Q: What is the target?

A: It is a Rap1a immunity protein domain-containing protein from an unclassified Sphingomonas, possibly just one domain of it.

Q: And the site?

A: A surface of helices and loops, mixing hydrophobic side chains with lysines and arginines. Structures and binding outcomes alike are computed here, not measured.

Q: The target sequence is: MSVGTFLTRADALKAQGIGAMLSPEFAALRDEAKAATRQLRAEDEARRAAGKRPIACVPEGSSVGIMKMLDGLNALSPAEKKQPLKDGYARVLAKRYPCG

The starting binder, a nanobody, is: EVQLVESGGGLVQAGGSLRLSCAASGFDVSDANVYWYRQAPGKEREWVAAILFFGGIDYADSVKGRFTISRDNSKNTVYLQMNSLKPEDTAVYYCNVVYIWWDGETTRYWGQGTQVTVSS

The two are predicted to dock like this:
Amino acid sequence: MSVGTFLTRADALKAQGIGAMLSPEFAALRDEAKAATRQLRAEDEARRAAGKRPIACVPEGSSVGIMKMLDGLNALSPAEKKQPLKDGYARVLAKRYPCG
Amino acid sequence: EVQLVESGGGLVQAGGSLRLSCAASGFDVSDANVYWYRQAPGKEREWVAAILFFGGIDYADSVKGRFTISRDNSKNTVYLQMNSLKPEDTAVYYCNVVYIWWDGETTRYWGQGTQVTVSS
Repeated sequence: MSVGTFLTRADALKAQGIGAMLSPEFAALRDEAKAATRQLRAEDEARRAAGKRPIACVPEGSSVGIMKMLDGLNALSPAEKKQPLKDGYARVLAKRYPCG
Repeated sequence: EVQLVESGGGLVQAGGSLRLSCAASGFDVSDANVYWYRQAPGKEREWVAAILFFGGIDYADSVKGRFTISRDNSKNTVYLQMNSLKPEDTAVYYCNVVYIWWDGETTRYWGQGTQVTVSS
């Protein structure tokens, strides 16, 4: 799923109000987010094991919440929004928590 | 460290108003669903109001039109404005926060509660 598609579906879900949290669409989007997160963590782990620059350098104990991530994804360029959700997450985290 | 501190409770005459506050530290309330619950002596805790991370708001039928939930992200605080108070609103009011991480995982926090007493 692309960043743009994820954001469009999230916006449509928000229009449902409080019932959105119980909907199958919320569960589907959460599952997409978890899958993207697993892929990103695996890539970052592999880079660190190979001695390469990590995707991002998130300080221990930092809290990155749902709204901060959504705001970051919405701020991406149109080209970046065509990329897979995982790459959008990587871009947002790299901008917020640069290495170096 | 994470903390939730409720305040604004007290004694008020029927028909009066109170504003409860739930001040959070250690995380941003903008990333959370925030709920108010209340518990009267000898009764089960009941849901009162909700404000979701995306701004969705809902109320229990018993308080609709009288209570208003709001959020001030700059103060990291959620409010419950309680108007037209009735003796049956007498309870300890609890703030319940469900923080949502960027990957969809959640962590739940409870405040210690604030007493609201409405005299006839």

How are residues identified?

A: Numbering is sequential along each chain, not an antibody scheme. Mutations are always in the binder, and the residues it touches are the target's. Each round is compared with the incumbent, the best design so far.

Q: Round one puts proline in place of Gly26 and asparagine in place of Asp28, both in CDR1. The glycine grazes target Ser63; the aspartate forms a salt bridge with Lys68. What happens?

A: Predicted affinity holds level, and the incumbent stays. Neither new residue makes steady contact, and binder Asp31 also loses Lys68, so those salt bridges seem dispensable.

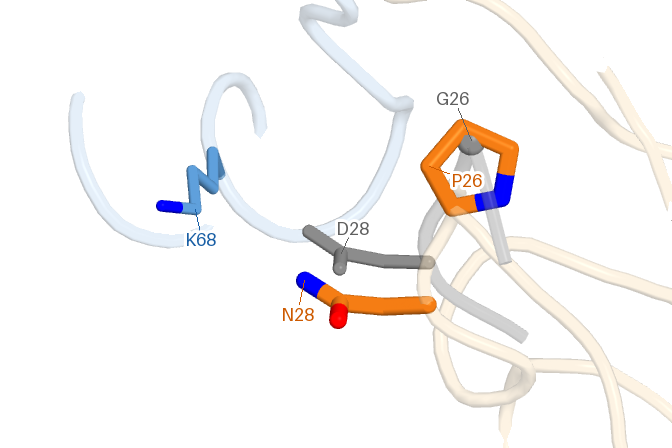
Pro26 and Asn28 near target Lys68, with old side chains gray, new ones orange and target residues blue. These views use one predicted model apiece and draw its polar contacts as dashes; only those that persist from model to model count as bonds in the text.

Q: Next is valine in place of Ser30, which brushes target Met67, and leucine in place of Phe54, which rests on Lys14 and Gly17 from CDR2.

A: This design is predicted to bind worse and is dropped. Val30 gains packing on Met67, but Leu54 keeps only Lys14. Leucine may cover this surface less well than a flat ring.

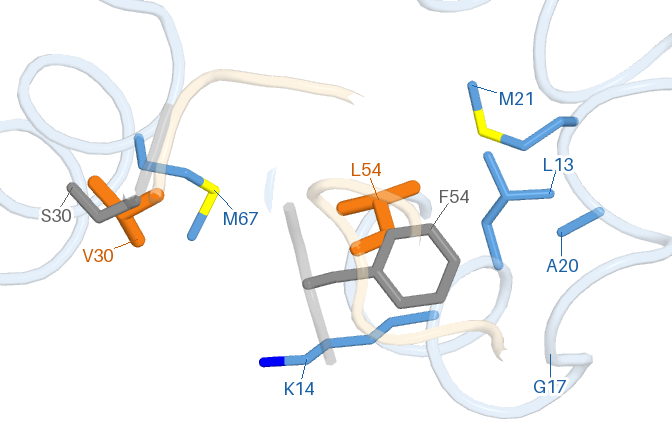
Val30 and Leu54 with target Lys14, Gly17 and Met67.

Q: What about serine in place of Asp31 and proline in place of Leu52? The aspartate touches target Gly65, Met67 and Lys68; the leucine touches Ile18.

A: Predicted affinity falls, so neither is kept. Ser31 gives up the salt bridge but hydrogen-bonds to the backbone of Ile66 and Met67. Pro52 still meets Ile18, though its rigid backbone may strain CDR2.

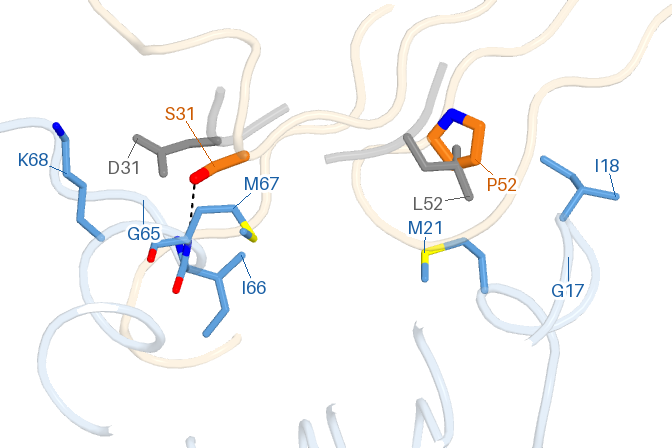
Ser31 and Pro52 with target Ile18, Ile66, Met67 and Lys68.

Q: In CDR3, take lysine in place of Asp103, which lies against target Thr37, and tyrosine in place of Gly104, which skims Arg30.

A: Predicted affinity falls sharply, and the pair is discarded. The binder adopts a different pose, with both residues at Arg41 and Tyr104 also on Val58. Positive charge near a basic helix, or bulk replacing glycine, could upset the original fit.

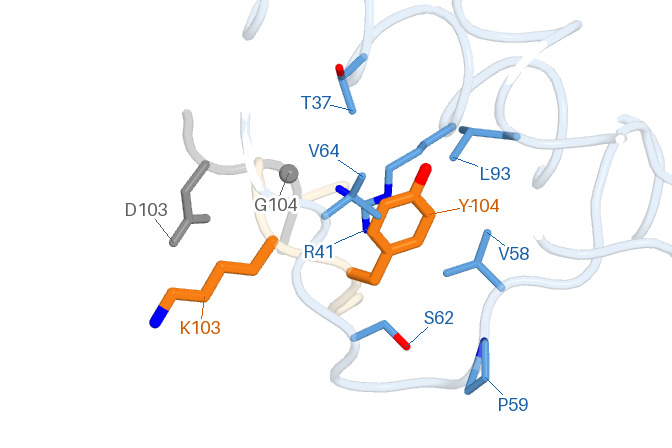
Lys103 and Tyr104 with target Thr37, Arg41 and Val58, the old binder laid onto the new pose.

Q: Now methionine in place of Asp58, which touches target Ile18, and glutamine in place of Ile100, which packs against Ile66 and shares a backbone hydrogen bond with it.

A: The incumbent stays, as this variant is predicted to bind worse. Both positions keep their contacts, while binder Leu52 loses Ile18. A polar amide plausibly makes a poor neighbor for hydrophobic Ile66.

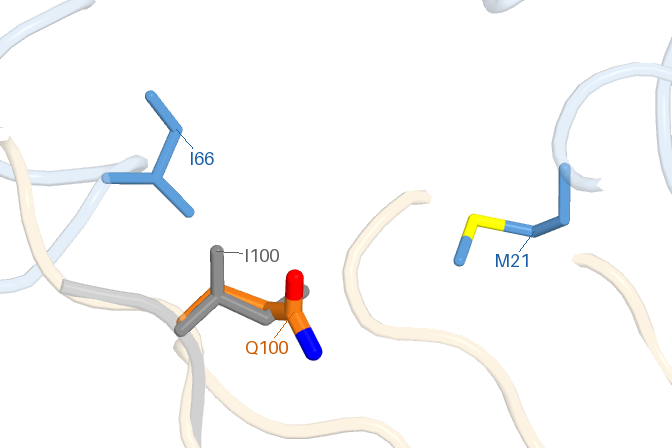
Gln100 with target Met21 and Ile66.

Q: And phenylalanine in place of Ile100, that partner of target Ile66, with alanine in place of Trp101, which leans on Ser63?

A: Predicted affinity rises, making this the incumbent. Phe100 keeps the backbone bond and extends its packing to Met21 and Phe26, while Ala101 hardly touches anything. The ring probably fills a hydrophobic patch better, though removing tryptophan may also contribute.

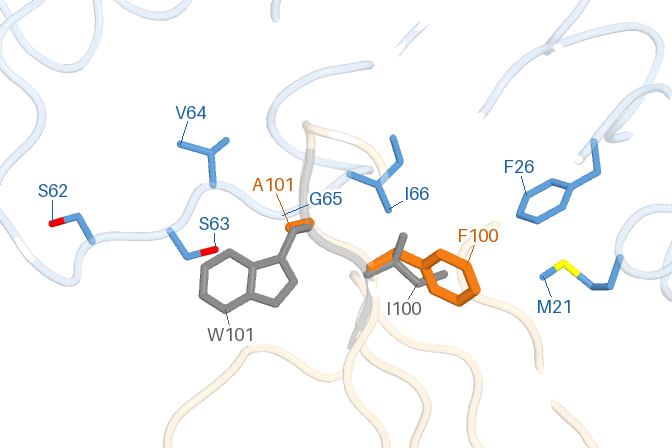
Phe100 and Ala101 with target Met21, Phe26, Ser63 and Ile66.

Q: Then comes glutamate in place of Asp31, which pairs with target Lys68, and threonine in place of Phe54, now touching Lys14, Gly17 and Met21.

A: The result is predicted to bind far worse and is set aside. Glu31 keeps the salt bridge and adds backbone bonds, but Thr54 reaches only Lys14. Lost hydrophobic cover is a likely cost, and the longer glutamate may fit awkwardly.

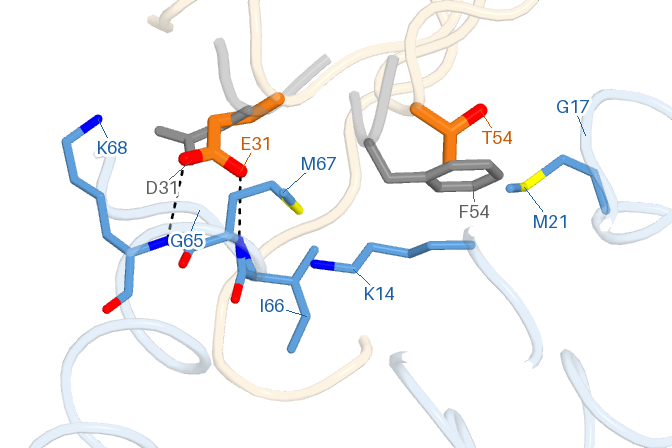
Glu31 and Thr54 with target Lys14, Met21 and Lys68.

Q: Consider alanine in place of Gly56, which has no steady contact, and tyrosine in place of Trp102, which sits among target Thr37, Leu40, Val64, Met69, Tyr89 and Leu93.

A: Both carry forward, because predicted affinity rises. Ala56 meets Gly17. Tyr102 gives up Thr37 and Leu40 but keeps the rest, including a backbone bond to Val64, and its backbone now bonds to Tyr89. The smaller ring may seat more comfortably, or alanine's new packing may help.

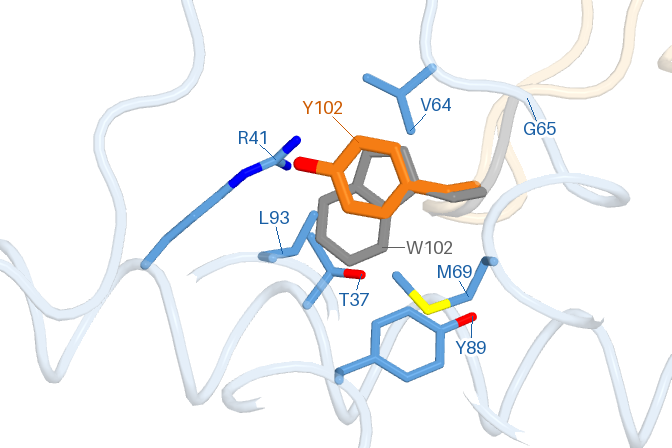
Tyr102 with target Val64, Met69, Tyr89 and Leu93.

Q: What of tyrosine in place of Asp31, beside target Gly65, Met67 and Lys68, with arginine in place of Ala101, which grazes Val64 through Ile66?

A: Predicted affinity falls steeply, leaving the incumbent unchanged. Tyr31 packs on the same stretch but loses the hydrogen bond and salt bridge. Arg101 bonds to the Ser62 backbone yet approaches Arg41. Lost polar bonding and charge repulsion could both matter.

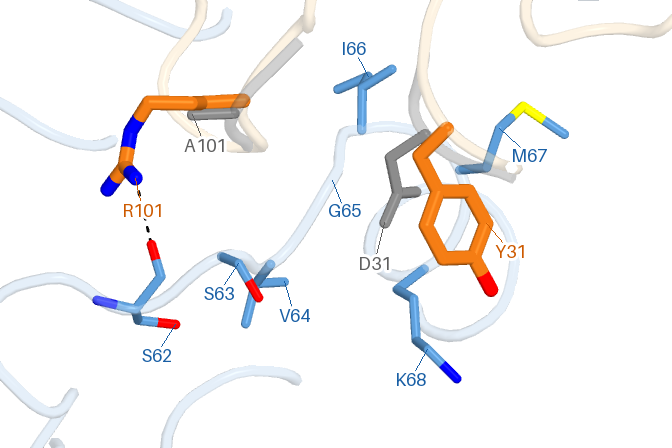
Tyr31 and Arg101 with target Ser62, Gly65, Met67 and Lys68.

Q: Next, tyrosine in place of Ala56, on target Gly17, and histidine in place of Tyr99, which hydrogen-bonds to the backbone of Val64 and Gly65.

A: That pair is predicted to bind worse and is not kept. Tyr56 adds Ile18, while His99 is barely in contact. Binder Leu52 and Phe54 each lose some packing, so the bulky tyrosine may disturb CDR2.

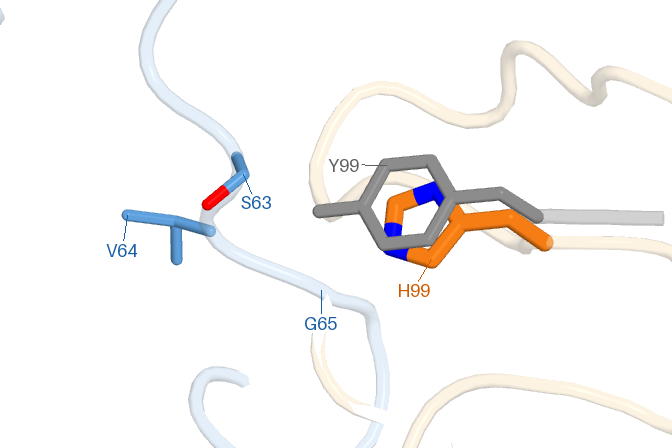
His99 with target Ser63, Val64 and Gly65.

Q: Suppose phenylalanine goes in place of Tyr99, with its bonds to target Val64 and Gly65, and serine in place of Glu105, now just brushing Arg30 and Lys34.

A: Predicted affinity is about the same, and the incumbent stands. Phe99 lies on Ser63 and Gly65 without the hydrogen bonds, suggesting they add little. Ser105 remains peripheral.

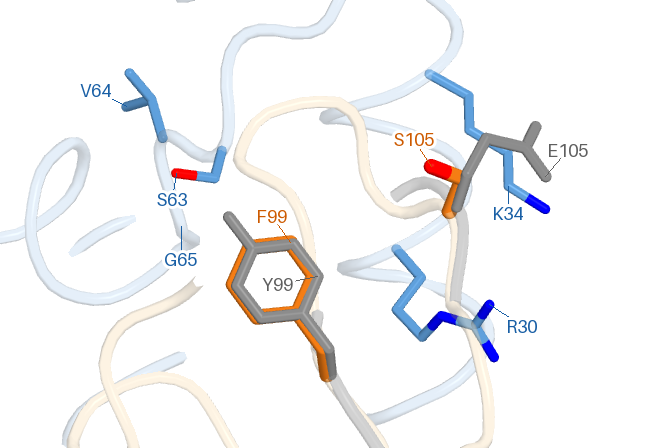
Phe99 and Ser105 with target Arg30, Lys34, Ser63 and Gly65.

Q: How about glutamate in place of Asp103, which touches target Thr37 and now forms a salt bridge with Arg41, and tyrosine in place of Thr106, which skims Arg30?

A: There is no real shift in predicted affinity, so neither is adopted. Glu103 preserves both contacts and adds a backbone bond to Lys34; Tyr106 packs against Arg30. Either acid seems able to serve Arg41.

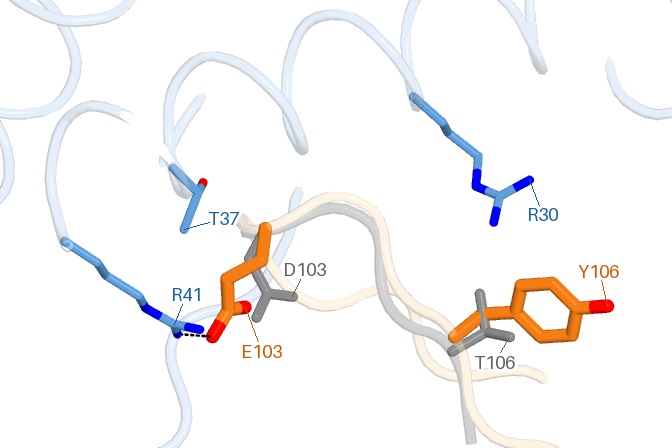
Glu103 and Tyr106 with target Arg30, Thr37 and Arg41.

Q: Now phenylalanine in place of Asp31 and asparagine in place of Asp103. The aspartates pair with target Lys68 and Arg41, respectively.

A: This variant is predicted to bind much worse and is dropped. Both salt bridges vanish. Phe31 packs against Gly65, Met67 and Lys68 without hydrogen bonding, and Asn103 stays on Thr37. A ring may suit that exposed backbone poorly, and Arg41 loses its countercharge.

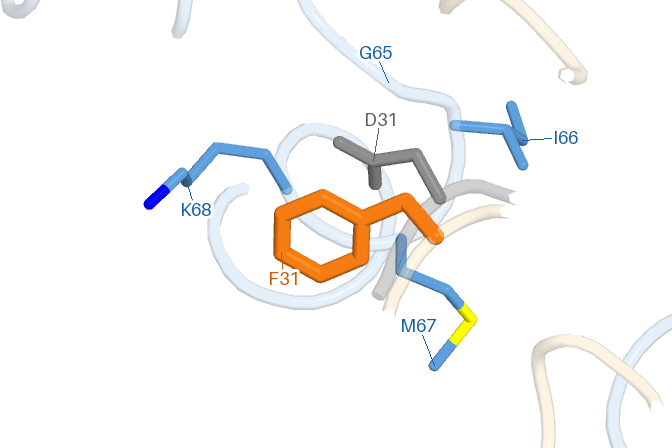
Phe31 with target Gly65, Met67 and Lys68.

Q: Take serine in place of Asp31, bonded to target Met67 and Lys68, and aspartate in place of Leu52, which contacts Ile18 and Met21.

A: Predicted affinity rises, giving a new incumbent. Ser31 bonds to the backbone of Ile66 and Met67, Asp52 keeps leucine's partners, and binder Phe54 shifts toward Leu13 and Met67. CDR2 may settle better, though the contacts don't explain why an acid suits this spot. The earlier loss with Ser31 now points toward Pro52, albeit on a different background.

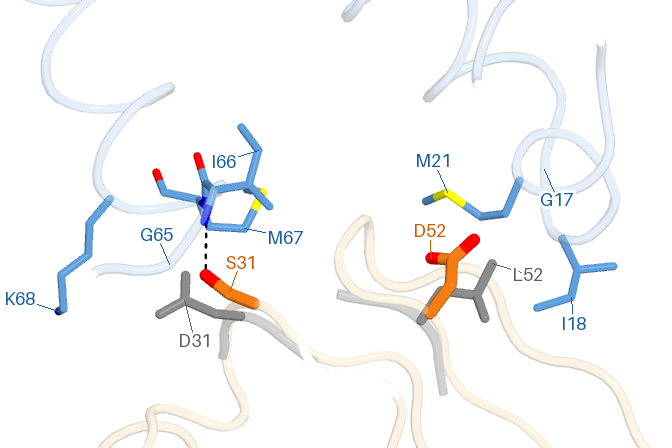
Ser31 and Asp52 with target Ile18, Met21, Ile66 and Met67.

Q: What follows from histidine in place of Tyr99, now bonded to the backbone of target Ser63 and Gly65, and glutamine in place of Glu105, now paired with Lys34?

A: Predicted affinity barely moves, and the incumbent remains. His99 retains only packing on Ser63, and Gln105 loses the salt bridge. Both interactions look optional, which casts more suspicion on Tyr56 in the earlier histidine round.

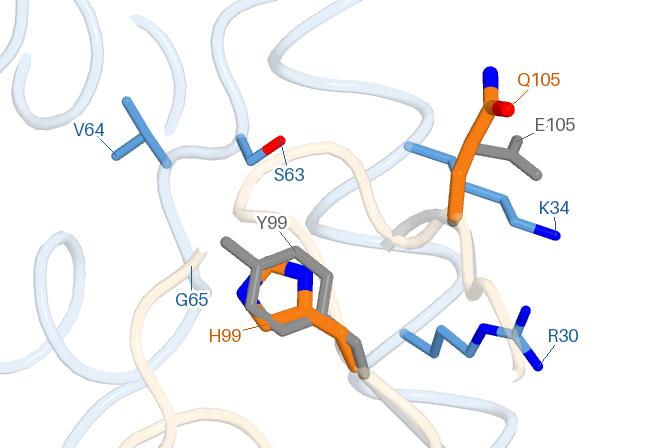
His99 and Gln105 with target Arg30, Lys34, Ser63 and Gly65.

Q: Then serine in place of Gly26, which grazes target Ser63, and glycine in place of Phe53, which packs against Met21, Phe26, Ile66 and Met67.

A: It is predicted to bind about as well, without displacing the incumbent. Ser26 has no steady contact, and Gly53 loses nearly all the packing. Binder Asn33 picks up Met21, but the contacts don't fully explain the tolerance.

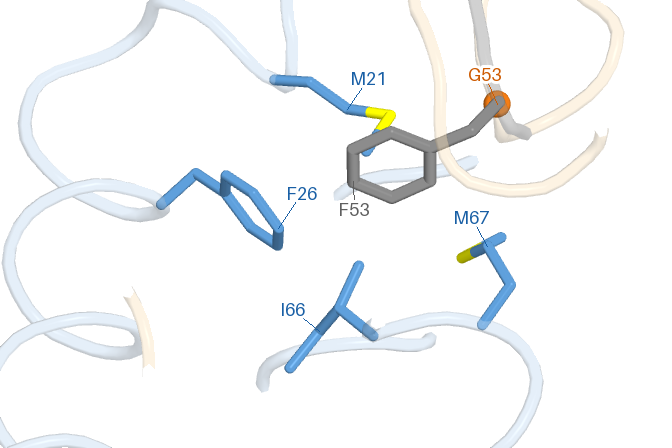
Gly53 with target Met21, Phe26, Ile66 and Met67.

Q: And aspartate in place of Ser31, bonded to the backbone of target Ile66 and Met67, with glycine in place of Asp58, on Ile18?

A: Predicted affinity is essentially unchanged, so the incumbent holds. Asp31 restores its Lys68 salt bridge, and binder Ala50 meets Ile18 as Gly58 withdraws. Serine and aspartate seem interchangeable, hinting that Asp52 drives the earlier gain.

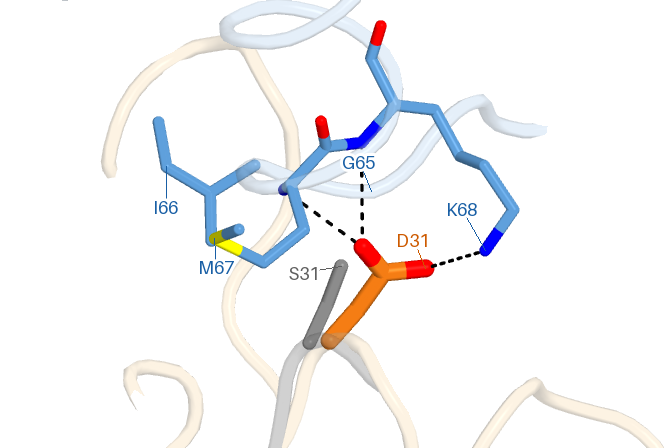
Asp31 with target Gly65, Ile66, Met67 and Lys68.

Q: What about tyrosine in place of Phe54, now among target Leu13, Lys14, Met21, Met67 and Leu70, and arginine in place of Gly104, whose backbone bonds to Arg30?

A: Predicted affinity falls a long way, and both are rejected. Tyr54 keeps only Lys14 and Met67, perhaps because its hydroxyl fits the hydrophobic patch badly. Arg104 retains the backbone bond and reaches Ser62 and Ser63, but brings positive charge near Arg41.

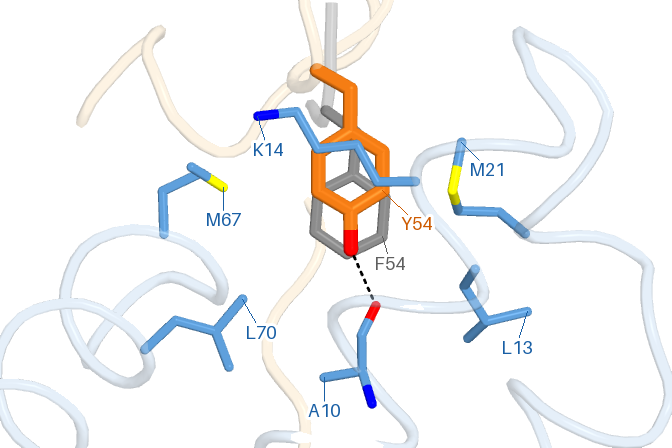
Tyr54 with target Leu13, Lys14, Met21, Met67 and Leu70.

Q: Which design is best overall?

A: The one carrying Ser31, Asp52, Ala56, Phe100, Ala101 and Tyr102. It is predicted to bind far better than the start, with a confidently modelled interface.

Its sequence is: EVQLVESGGGLVQAGGSLRLSCAASGFDVSSANVYWYRQAPGKEREWVAAIDFFGAIDYADSVKGRFTISRDNSKNTVYLQMNSLKPEDTAVYYCNVVYFAYDGETTRYWGQGTQVTVSS

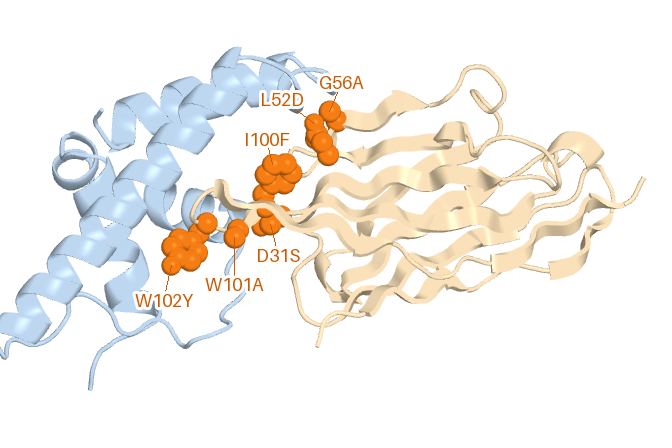
The final complex, target pale blue and binder pale orange, with side chains that differ from the start as orange spheres.

Q: So what does this target want from a binder?

A: The predictions favor well-fitted aromatics: binder Phe54 against target Leu13, Met21, Met67 and Leu70, Phe100 against Phe26 and Ile66, and Tyr102 among Val64, Met69, Tyr89 and Leu93. Backbone bonds from binder positions 100 and 102 hold the target's Val64 to Ile66 stretch.

Around these, they favor serine or aspartate at binder position 31 for backbone hydrogen bonding, aspartate at 52, alanine at 56 and 101, an acid at 103 facing target Arg41, and glycine at 104. Binder positions 26, 28, 53, 99 and 105 look tolerant.

They disfavor larger residues at 31, replacing Phe54, proline at 52, glutamine at 100, bulk at 56 or 104, and positive charge near target Arg41. Because the mutations come in pairs, each single-position preference remains an inference.